Q: The target is Protein yippee-like, from Bilateria, and the stretch used here may be one domain of it. Target sequence: TPIIYLPRSHRTYSCVHCRAHLARHEELISKSFQGSHGRAYLFNSVVNVGCGPAEQRLLLTGLHSVADIFCQSCKTTLGWKYEQAFESSQKYKEGKFIIEMSHMVKENGWD
The binder is a nanobody, a single-domain antibody fragment of 113 residues, numbered straight along the chain. Starting sequence: EVQLVESGGGVVQPGGSLRLSCVASRISISTLIIAWYRQTPGNQRDWLATIADTGSTYYADSVKGRFTVSRDNAKNTVYLQMNSLRPEDTALYYCRDQTRGYWGQGTLVTVSS

In silico complex, binder last:
Amino acid sequence: TPIIYLPRSHRTYSCVHCRAHLARHEELISKSFQGSHGRAYLFNSVVNVGCGPAEQRLLLTGLHSVADIFCQSCKTTLGWKYEQAFESSQKYKEGKFIIEMSHMVKENGWD
Amino acid sequence: EVQLVESGGGVVQPGGSLRLSCVASRISISTLIIAWYRQTPGNQRDWLATIADTGSTYYADSVKGRFTVSRDNAKNTVYLQMNSLRPEDTALYYCRDQTRGYWGQGTLVTVSS
Repeated sequence: TPIIYLPRSHRTYSCVHCRAHLARHEELISKSFQGSHGRAYLFNSVVNVGCGPAEQRLLLTGLHSVADIFCQSCKTTLGWKYEQAFESSQKYKEGKFIIEMSHMVKENGWD
Repeated sequence: EVQLVESGGGVVQPGGSLRLSCVASRISISTLIIAWYRQTPGNQRDWLATIADTGSTYYADSVKGRFTVSRDNAKNTVYLQMNSLRPEDTALYYCRDQTRGYWGQGTLVTVSS
């Protein structure tokens, strides 16, 4: 799959290892999540990520179907995608992406 | 630890409007994902709306178009604006910190003539 480039005028996040673009700041939903290695951000949409198989996991917020995600370019682990949430209050996460802060850097458009 | 207090409930006629407040203490609302729920006697709490720390909002189909959730970080408060109220909206309304699971005490809304 071809690598997608985000507009340089927008604030963006990139893969820490290979600097492939991952997300625009305007797609950020929340900074208040936790991943395996610290804080994680929830995004409405991302680019240049691949998904692993979806698996059911029982999280503190209830049963979810999630798929691990990785950088399409360099294959480094990034976080996960919420495929399904079975509790109504958690359905806002469906189709959304978690990227751990440790796997990304701010690029273009910041200050 | 996190403390949430709802207010603004009361008695209102059908078709009326009411704004509920959810005030946080001991933590900044700017770091919280807040949801509103309601509960009628003998039933589970029903999710109504969520507002993320970035301001993104999500609504249950039953209230979409009538209810609006918003936040005012300077007042450490999340609001639920309820318009076109119906008798079936009568319930105890709660706000909840969706990350840590803390609930407020609830505020009663009664819609009746």
What is the target, and where does the nanobody sit on it?

A: Yippee-like proteins are a conserved family of small zinc-binding proteins. The modelled site has two parts: a loop running from L28 to F33, mixing greasy residues (L28, I29, F33) with polar ones (S30, K31, S32), and a helix stretch from S88 to Y92. In the starting model, the binder's CDR2 does much of the work on the loop, CDR1 adds contacts at S32 and F33, and framework residues Y37 and W47 rest on the helix serines. All structures and outcomes here are computed by a structure prediction model, not measured, so whether any of these designs really binds is unknown.

Q: Round 1 is D53R. D53 is in CDR2, where its side chain hydrogen-bonds to the target's S30 and S32 and to the backbone of K31. Would this mutation disrupt binding?

A: Yes, binding is predicted to be badly disrupted, and the baseline stays as it is. The model no longer settles on a reliable placement, so there are no new contacts to read. A likely reason is charge: arginine puts a positive group where a negative one was holding the loop.

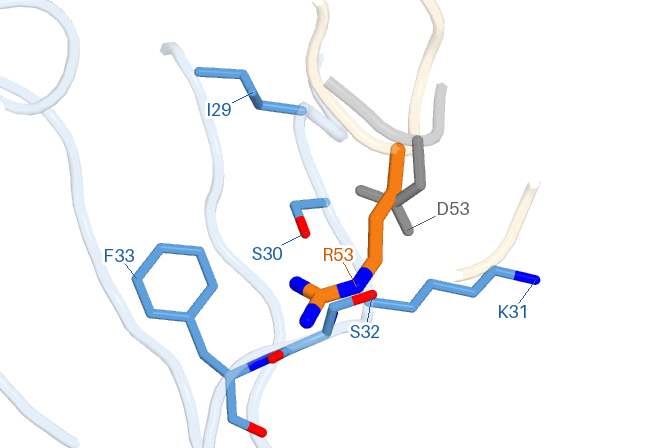
D53R, with the old side chain in gray, the new one in orange and the target's I29, S30, K31, S32 and F33 in blue, laid onto the earlier design's pose. Only one of the repeated predictions is pictured each time, with dashes for its possible hydrogen bonds; the text goes by what most predictions agree on, which may be fewer bonds.

Q: Round 2 combines I29V, D53T, Q98E and T99Q. In the baseline, CDR1's I29 has no steady target contact, D53 holds S30, K31 and S32, and in CDR3 Q98 lightly grazes T61, S89 and Q90 while T99 grazes S32. If the set were adopted, would it be worth keeping?

A: No, binding is predicted to decline sharply, so none of the four is carried forward. The variant has no dependable pose. Losing the acid at 53 is a plausible contributor, but this round alone can't divide the blame among four changes.

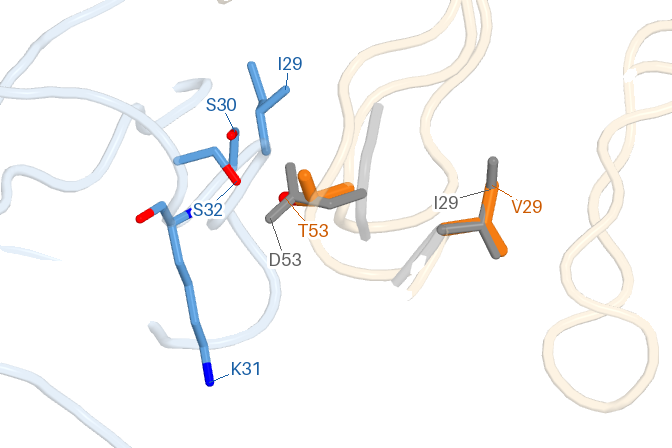
D53T and I29V laid onto the earlier design's pose, near the target's I29, S30, K31 and S32.

Q: Round 3 is D53T alone, at the CDR2 position that bonds to S30, S32 and the backbone of K31. Tighter, looser or the same?

A: Much looser, by prediction, and the baseline is unchanged. Again the model can't place the binder with confidence. Threonine is polar but shorter and uncharged, so it probably can't replace what the acid does. This single change is also enough by itself to account for the failure of the previous combination, though the other three mutations there remain unjudged.

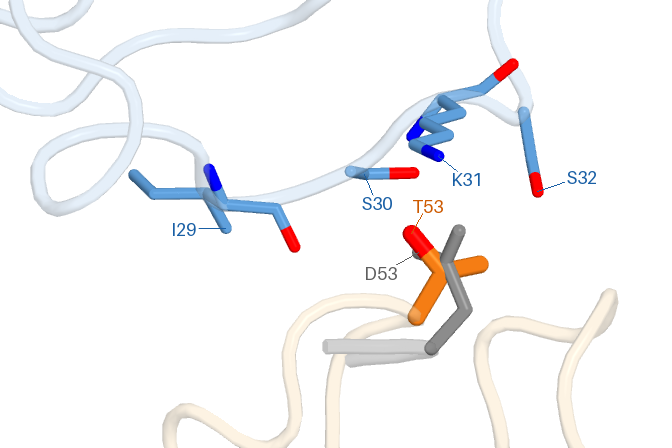
D53T laid onto the earlier design's pose, with the target's I29, S30, K31 and S32.

Q: Round 4 brings T31S, T50I, A52R and D53N together. T31, in CDR1, bonds to S32 through its backbone. In CDR2, T50 just reaches S89, A52 rests on I29, and D53 makes its usual bonds to the loop. True or false: this variant would outperform the baseline?

A: False; it is predicted to underperform by a wide margin, and the baseline stands. No trustworthy interface emerges. Asparagine is close to aspartate in size but lacks its charge, and A52R sets a charged chain beside greasy I29. Either could plausibly hurt; the round doesn't separate them.

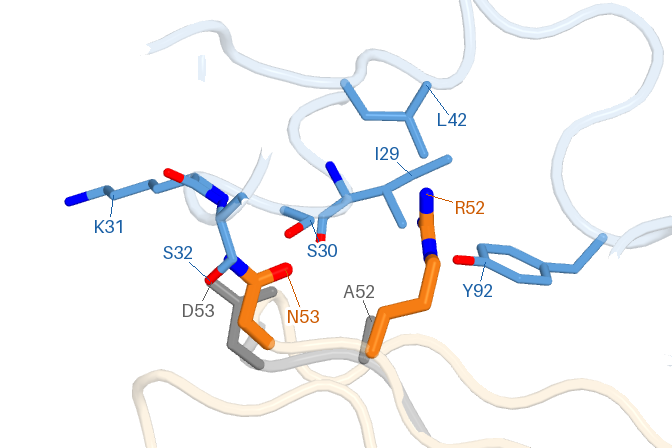
A52R and D53N laid onto the earlier design's pose, near the target's I29, S30, K31, S32, L42 and Y92.

Q: Round 5 is T31I, D53T, Q98D and T99Q. The old T31 offers a backbone bond to S32, D53 anchors the loop, Q98 lightly meets T61, S89 and Q90, and T99 brushes S32. Is this expected to give the target a stronger partner than the baseline?

A: No, a far weaker one is predicted, and nothing is carried forward. The pose is too uncertain to yield contacts. D53T has already failed alone, so it probably suffices to explain this result. That leaves T31I, Q98D and T99Q without a verdict of their own.

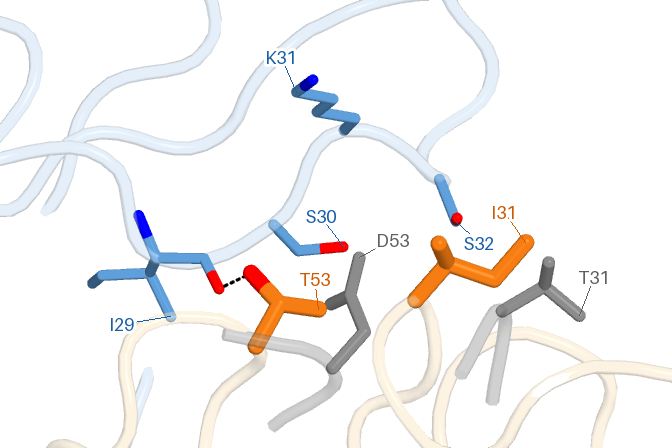
D53T and T31I, with the target's I29, S30, K31 and S32.

Q: Round 6 is I33F. I33 sits in CDR1 and packs against the target's F33. Claim: the variant and the baseline bind about equally. True or false?

A: False; the variant is predicted to bind much worse, and the baseline keeps I33. No settled pose replaces the old one. Phenylalanine is still greasy, so loss of hydrophobic character isn't the issue. Its greater bulk may be more than this spot can take.

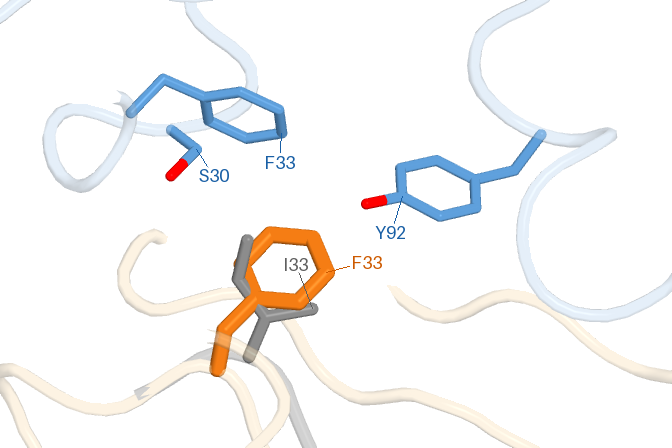
I33F, with the target's S30, F33 and Y92.

Q: Round 7 is T54V. T54, in CDR2, packs on L28 and I29, and its side chain hydrogen-bonds to the backbone of I29. Would the swap disrupt binding?

A: Yes, severe disruption is predicted, and T54 stays. The model offers no firm contacts for V54. Valine is nearly the same size as threonine but has no hydroxyl, so the likely cost is the hydrogen bond to I29's backbone.

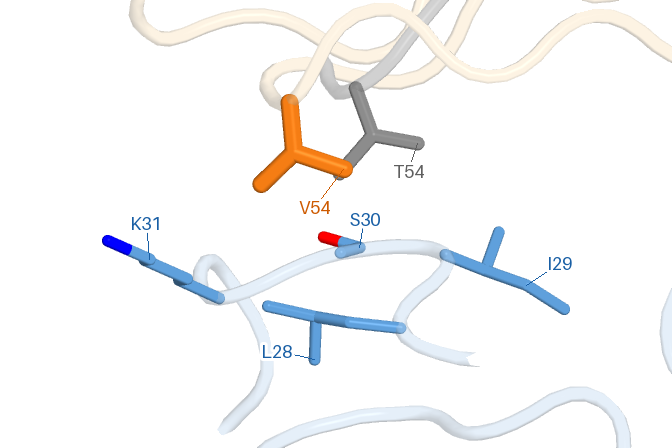
T54V, with the target's L28, I29, S30 and K31.

Q: Round 8 is S56D, also in CDR2. The old serine only skims I29. Would this mutation be worth keeping?

A: No, binding is predicted to fall a long way, so S56 remains in the baseline. The binder loses its well-defined placement. A charged acid facing greasy I29 is a poor chemical match, which may be the reason, though the old contact was so slight that the size of the drop isn't fully explained.

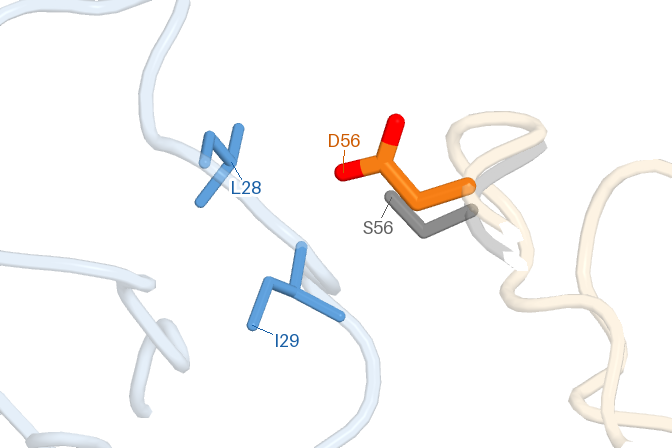
S56D, with the target's L28 and I29.

Q: Round 9 is T99K, in CDR3. T99 makes only a light contact with S32. Tighter, looser or the same?

A: Much looser is the prediction, and the baseline doesn't move. There is no reliable pose for K99. Lysine is longer and positively charged, and that bulk or charge may be unwelcome here, but the faint original contact gives little to go on.

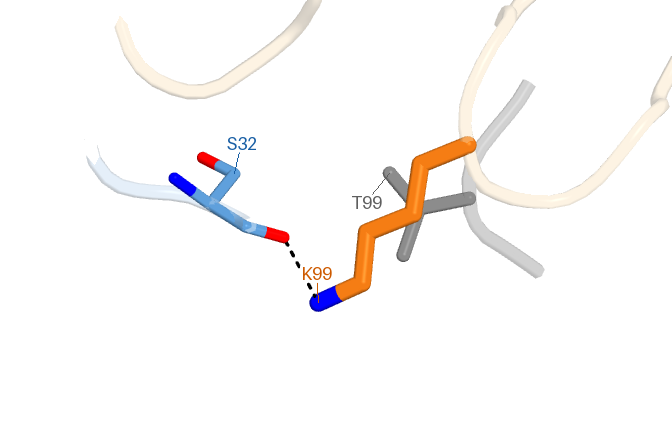
T99K, with the target's S32.

Q: Round 10 returns to CDR1 with I33V. The isoleucine packs on the target's F33. True or false: the valine variant would outperform the baseline?

A: False; it is predicted to underperform heavily, and I33 is kept. Once more there is no confident placement. Valine is greasy too, but smaller. Since the larger phenylalanine also fails here, the inference is that this position depends on a side chain of about isoleucine's size.

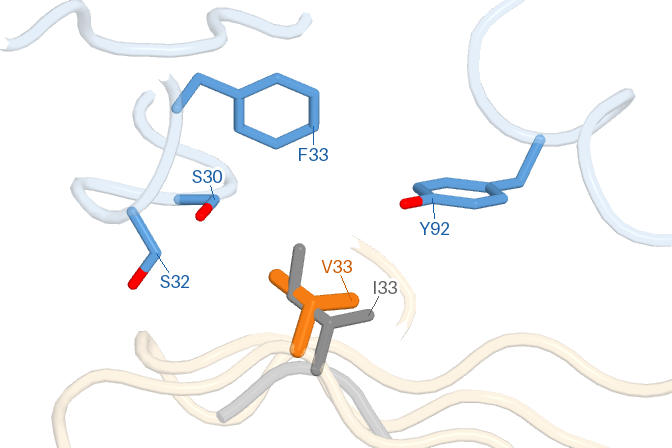
I33V, with the target's S30, S32, F33 and Y92.

Q: Round 11 is D53S. The aspartate still bonds to S30, S32 and the backbone of K31. Does serine make a stronger partner for the target?

A: No, a much weaker one is predicted, and D53 stays. The variant's contacts can't be read with any confidence. Serine can form hydrogen bonds, but it is small and neutral. As with threonine, polarity alone doesn't seem to be enough.

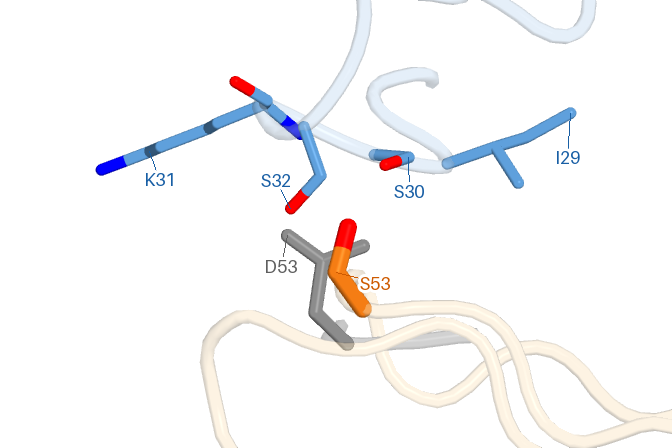
D53S laid onto the earlier design's pose, with the target's I29, S30, K31 and S32.

Q: Round 12 is Y58R. Y58, in CDR2, packs on Y92 of the target's helix. Claim: the variant and the baseline bind about equally. True or false?

A: False; binding is predicted to be far worse with arginine, so the baseline is untouched. The model finds no stable arrangement. Arginine gives up the aromatic ring that lay against Y92 and adds a positive charge, and either change could be to blame.

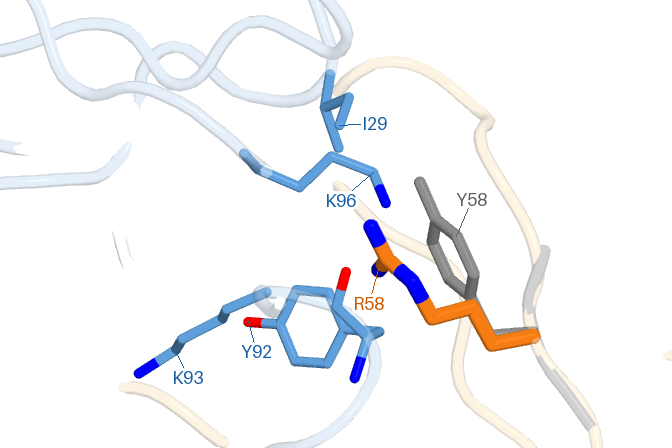
Y58R laid onto the earlier design's pose, with the target's I29, Y92, K93 and K96.

Q: Round 13 joins T31K, T54H, Y58M and Q98S. T31 gives a backbone bond to S32, T54 packs on L28 and I29 and bonds to I29's backbone, Y58 packs on Y92, and Q98 grazes T61, S89 and Q90. Would the set disrupt binding?

A: Yes, strong disruption is predicted, and all four are dropped. No interface can be read from the result. The set alters T54's side-chain bond and removes Y58's aromatic ring, both reasonable suspects, but nothing here isolates either one.

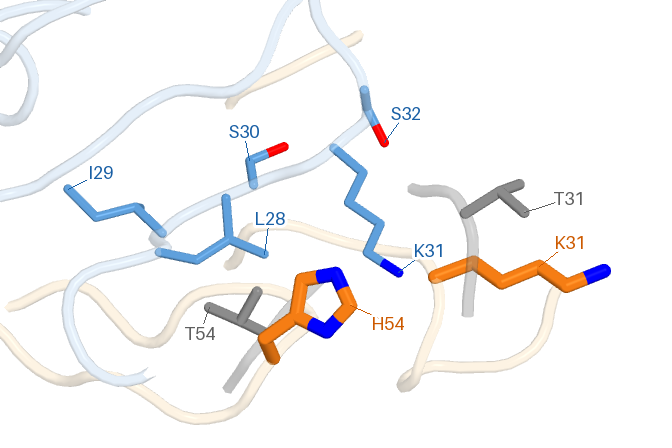
T54H and T31K, with the target's L28, I29, S30, K31 and S32.

Q: Round 14 is Y58W. The tyrosine packs on Y92. Would tryptophan be worth keeping?

A: Not especially; binding is predicted to barely change, and the baseline keeps Y58. W58 still packs on Y92 and now reaches I29 as well. An aromatic side chain is preserved, which probably explains why the site tolerates the swap, even if the extra contact brings no visible gain.

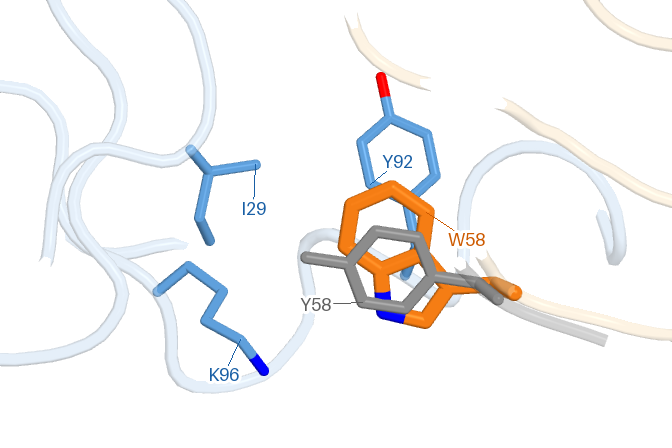
Y58W, with the target's I29, Y92 and K96.

Q: Round 15 is T50V, D53E, Y58F and T99I. T50 barely meets S89, D53 holds S30, K31 and S32, Y58 packs on Y92, and T99 skims S32. Tighter, looser or the same?

A: About the same, by prediction, so the baseline stays. E53 reproduces all of D53's contacts, consistent with a need for an acid. V50 now packs on Y92, F58 covers I29, Y92 and K96, and I99 packs on S32, while framework W47 loses its contact with S88. Gains and losses may offset each other, but the four effects can't be separated.

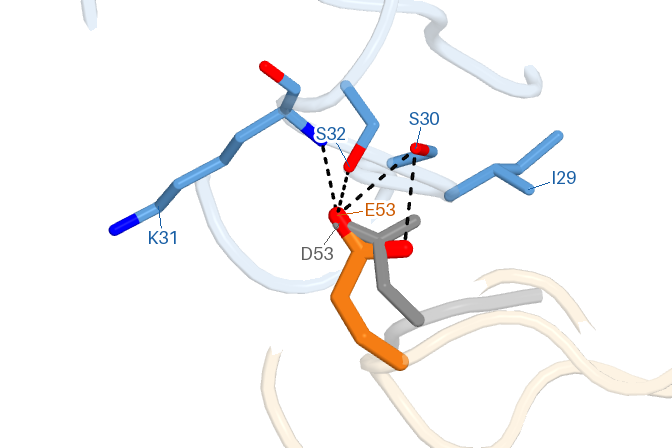
D53E, with the target's I29, S30, K31 and S32.

Q: Round 16 is R100Y, in CDR3. R100 has no steady contact with the target. True or false: the tyrosine variant would outperform the baseline?

A: True; it is predicted to bind better, and R100Y becomes part of the new baseline. Y100 has no steady target contact in this model either, so the contacts don't explain the improvement.

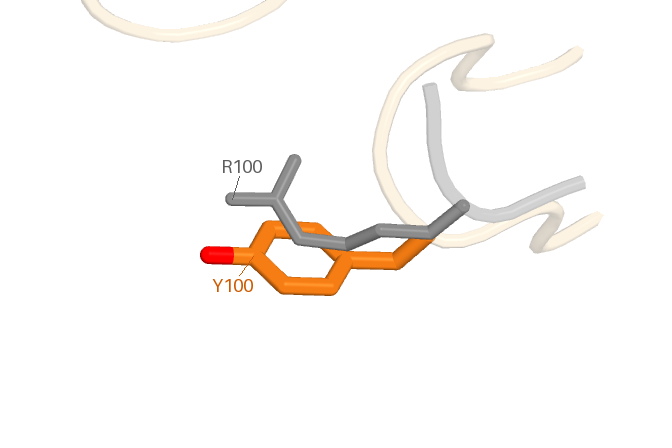
R100Y, with no target residue close enough to be drawn.

Q: Round 17 adds T31I, L32V, A52L and S56Y to the Y100 baseline. T31 makes a backbone bond to S32, L32 has no steady contact, A52 packs on I29, and S56 skims I29. Is this a stronger partner for the target?

A: Yes, a much stronger one is predicted, and all four join the baseline. I31's backbone now bonds to S32 and R39, and V32's backbone bonds to S32. L52 packs on I29 and Y92, and Y56 packs on I29. Elsewhere, I33 and D53 also pack on S32, and T99's side chain bonds to S32's backbone, while T54 loses L28. Larger greasy and aromatic side chains around I29 are a likely help, but the credit belongs to the set.

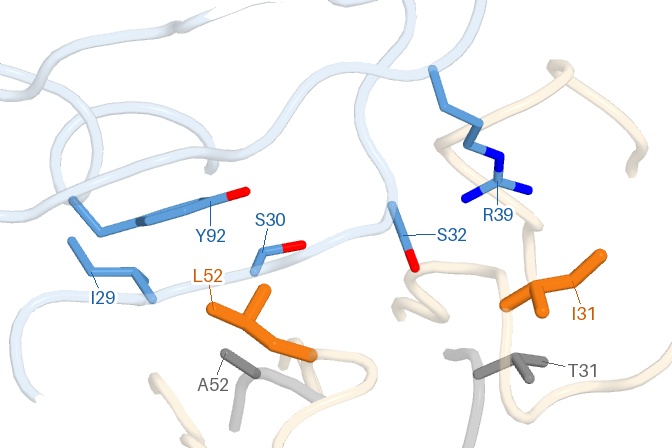
A52L and T31I, with the target's I29, S30, S32, R39 and Y92.

Q: Round 18 is D53I on that new baseline. D53 still bonds to S30, S32 and K31's backbone, and now packs on S32 too. Claim: the variant and the baseline bind about equally. True or false?

A: False; the variant is predicted to bind far worse, and D53 is retained. The confident pose disappears. Isoleucine is greasy and can't form the side-chain hydrogen bonds that aspartate makes, which is the probable cost.

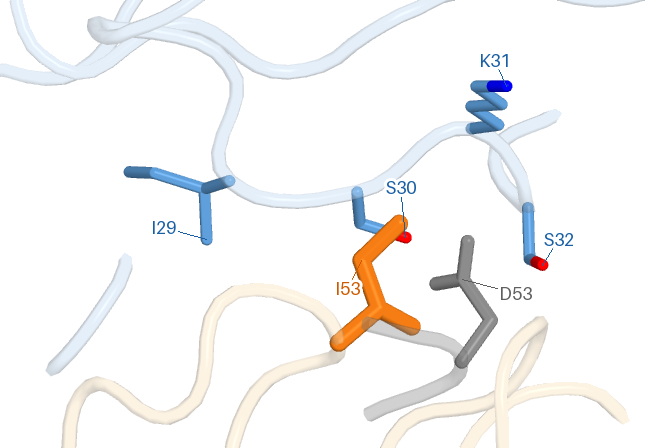
D53I, with the target's I29, S30, K31 and S32.

Q: Which design is the best overall, and how does it hold the target?

A: It is the round 17 design, which carries T31I, L32V, A52L, S56Y and R100Y and is predicted to bind far better than the start. In its model, CDR3 contributes too: Q98 bonds to Q90, T99 reaches Q34, and Y100 packs on Q34 and bonds to R39. Final sequence: EVQLVESGGGVVQPGGSLRLSCVASRISISIVIIAWYRQTPGNQRDWLATILDTGYTYYADSVKGRFTVSRDNAKNTVYLQMNSLRPEDTALYYCRDQTYGYWGQGTLVTVSS

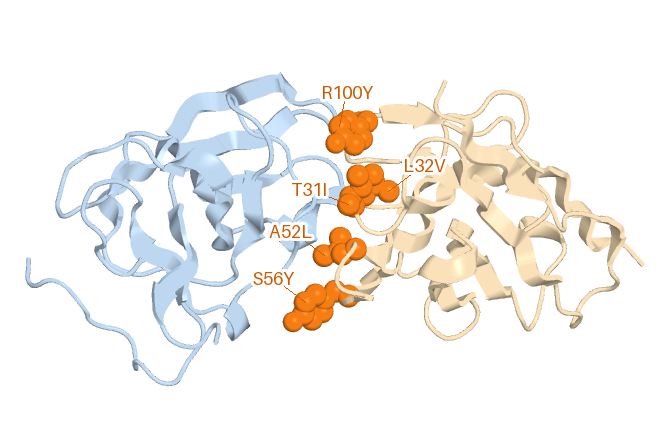
The whole final complex, with the target in pale blue, the binder in pale orange and the side chains that differ from the start as orange spheres.

Q: So what does this target want from a binder?

A: The predictions favor an acid at 53, facing S30, K31 and S32. Arginine, threonine, serine and isoleucine each fail there alone, while glutamate keeps the contacts in a combination that ties. Position 33 favors isoleucine, since both a larger and a smaller greasy residue fail. Position 54 favors threonine, whose hydroxyl appears to matter. Position 58 wants an aromatic ring against Y92: tryptophan holds level, phenylalanine does so within a set, and arginine fails.

Around I29, greasy or aromatic bulk looks favorable, with leucine at 52 and tyrosine at 56, though both were tested only as part of the winning set. An acid at 56 is best avoided, and arginine at 52 is suspect. At 31 the contact comes from the backbone, and isoleucine is accepted in the best design. In CDR3, tyrosine at 100 is favored for reasons its first model doesn't show, and lysine at 99 is one to avoid. The changes tried at 98 always came with others, so that position stays open.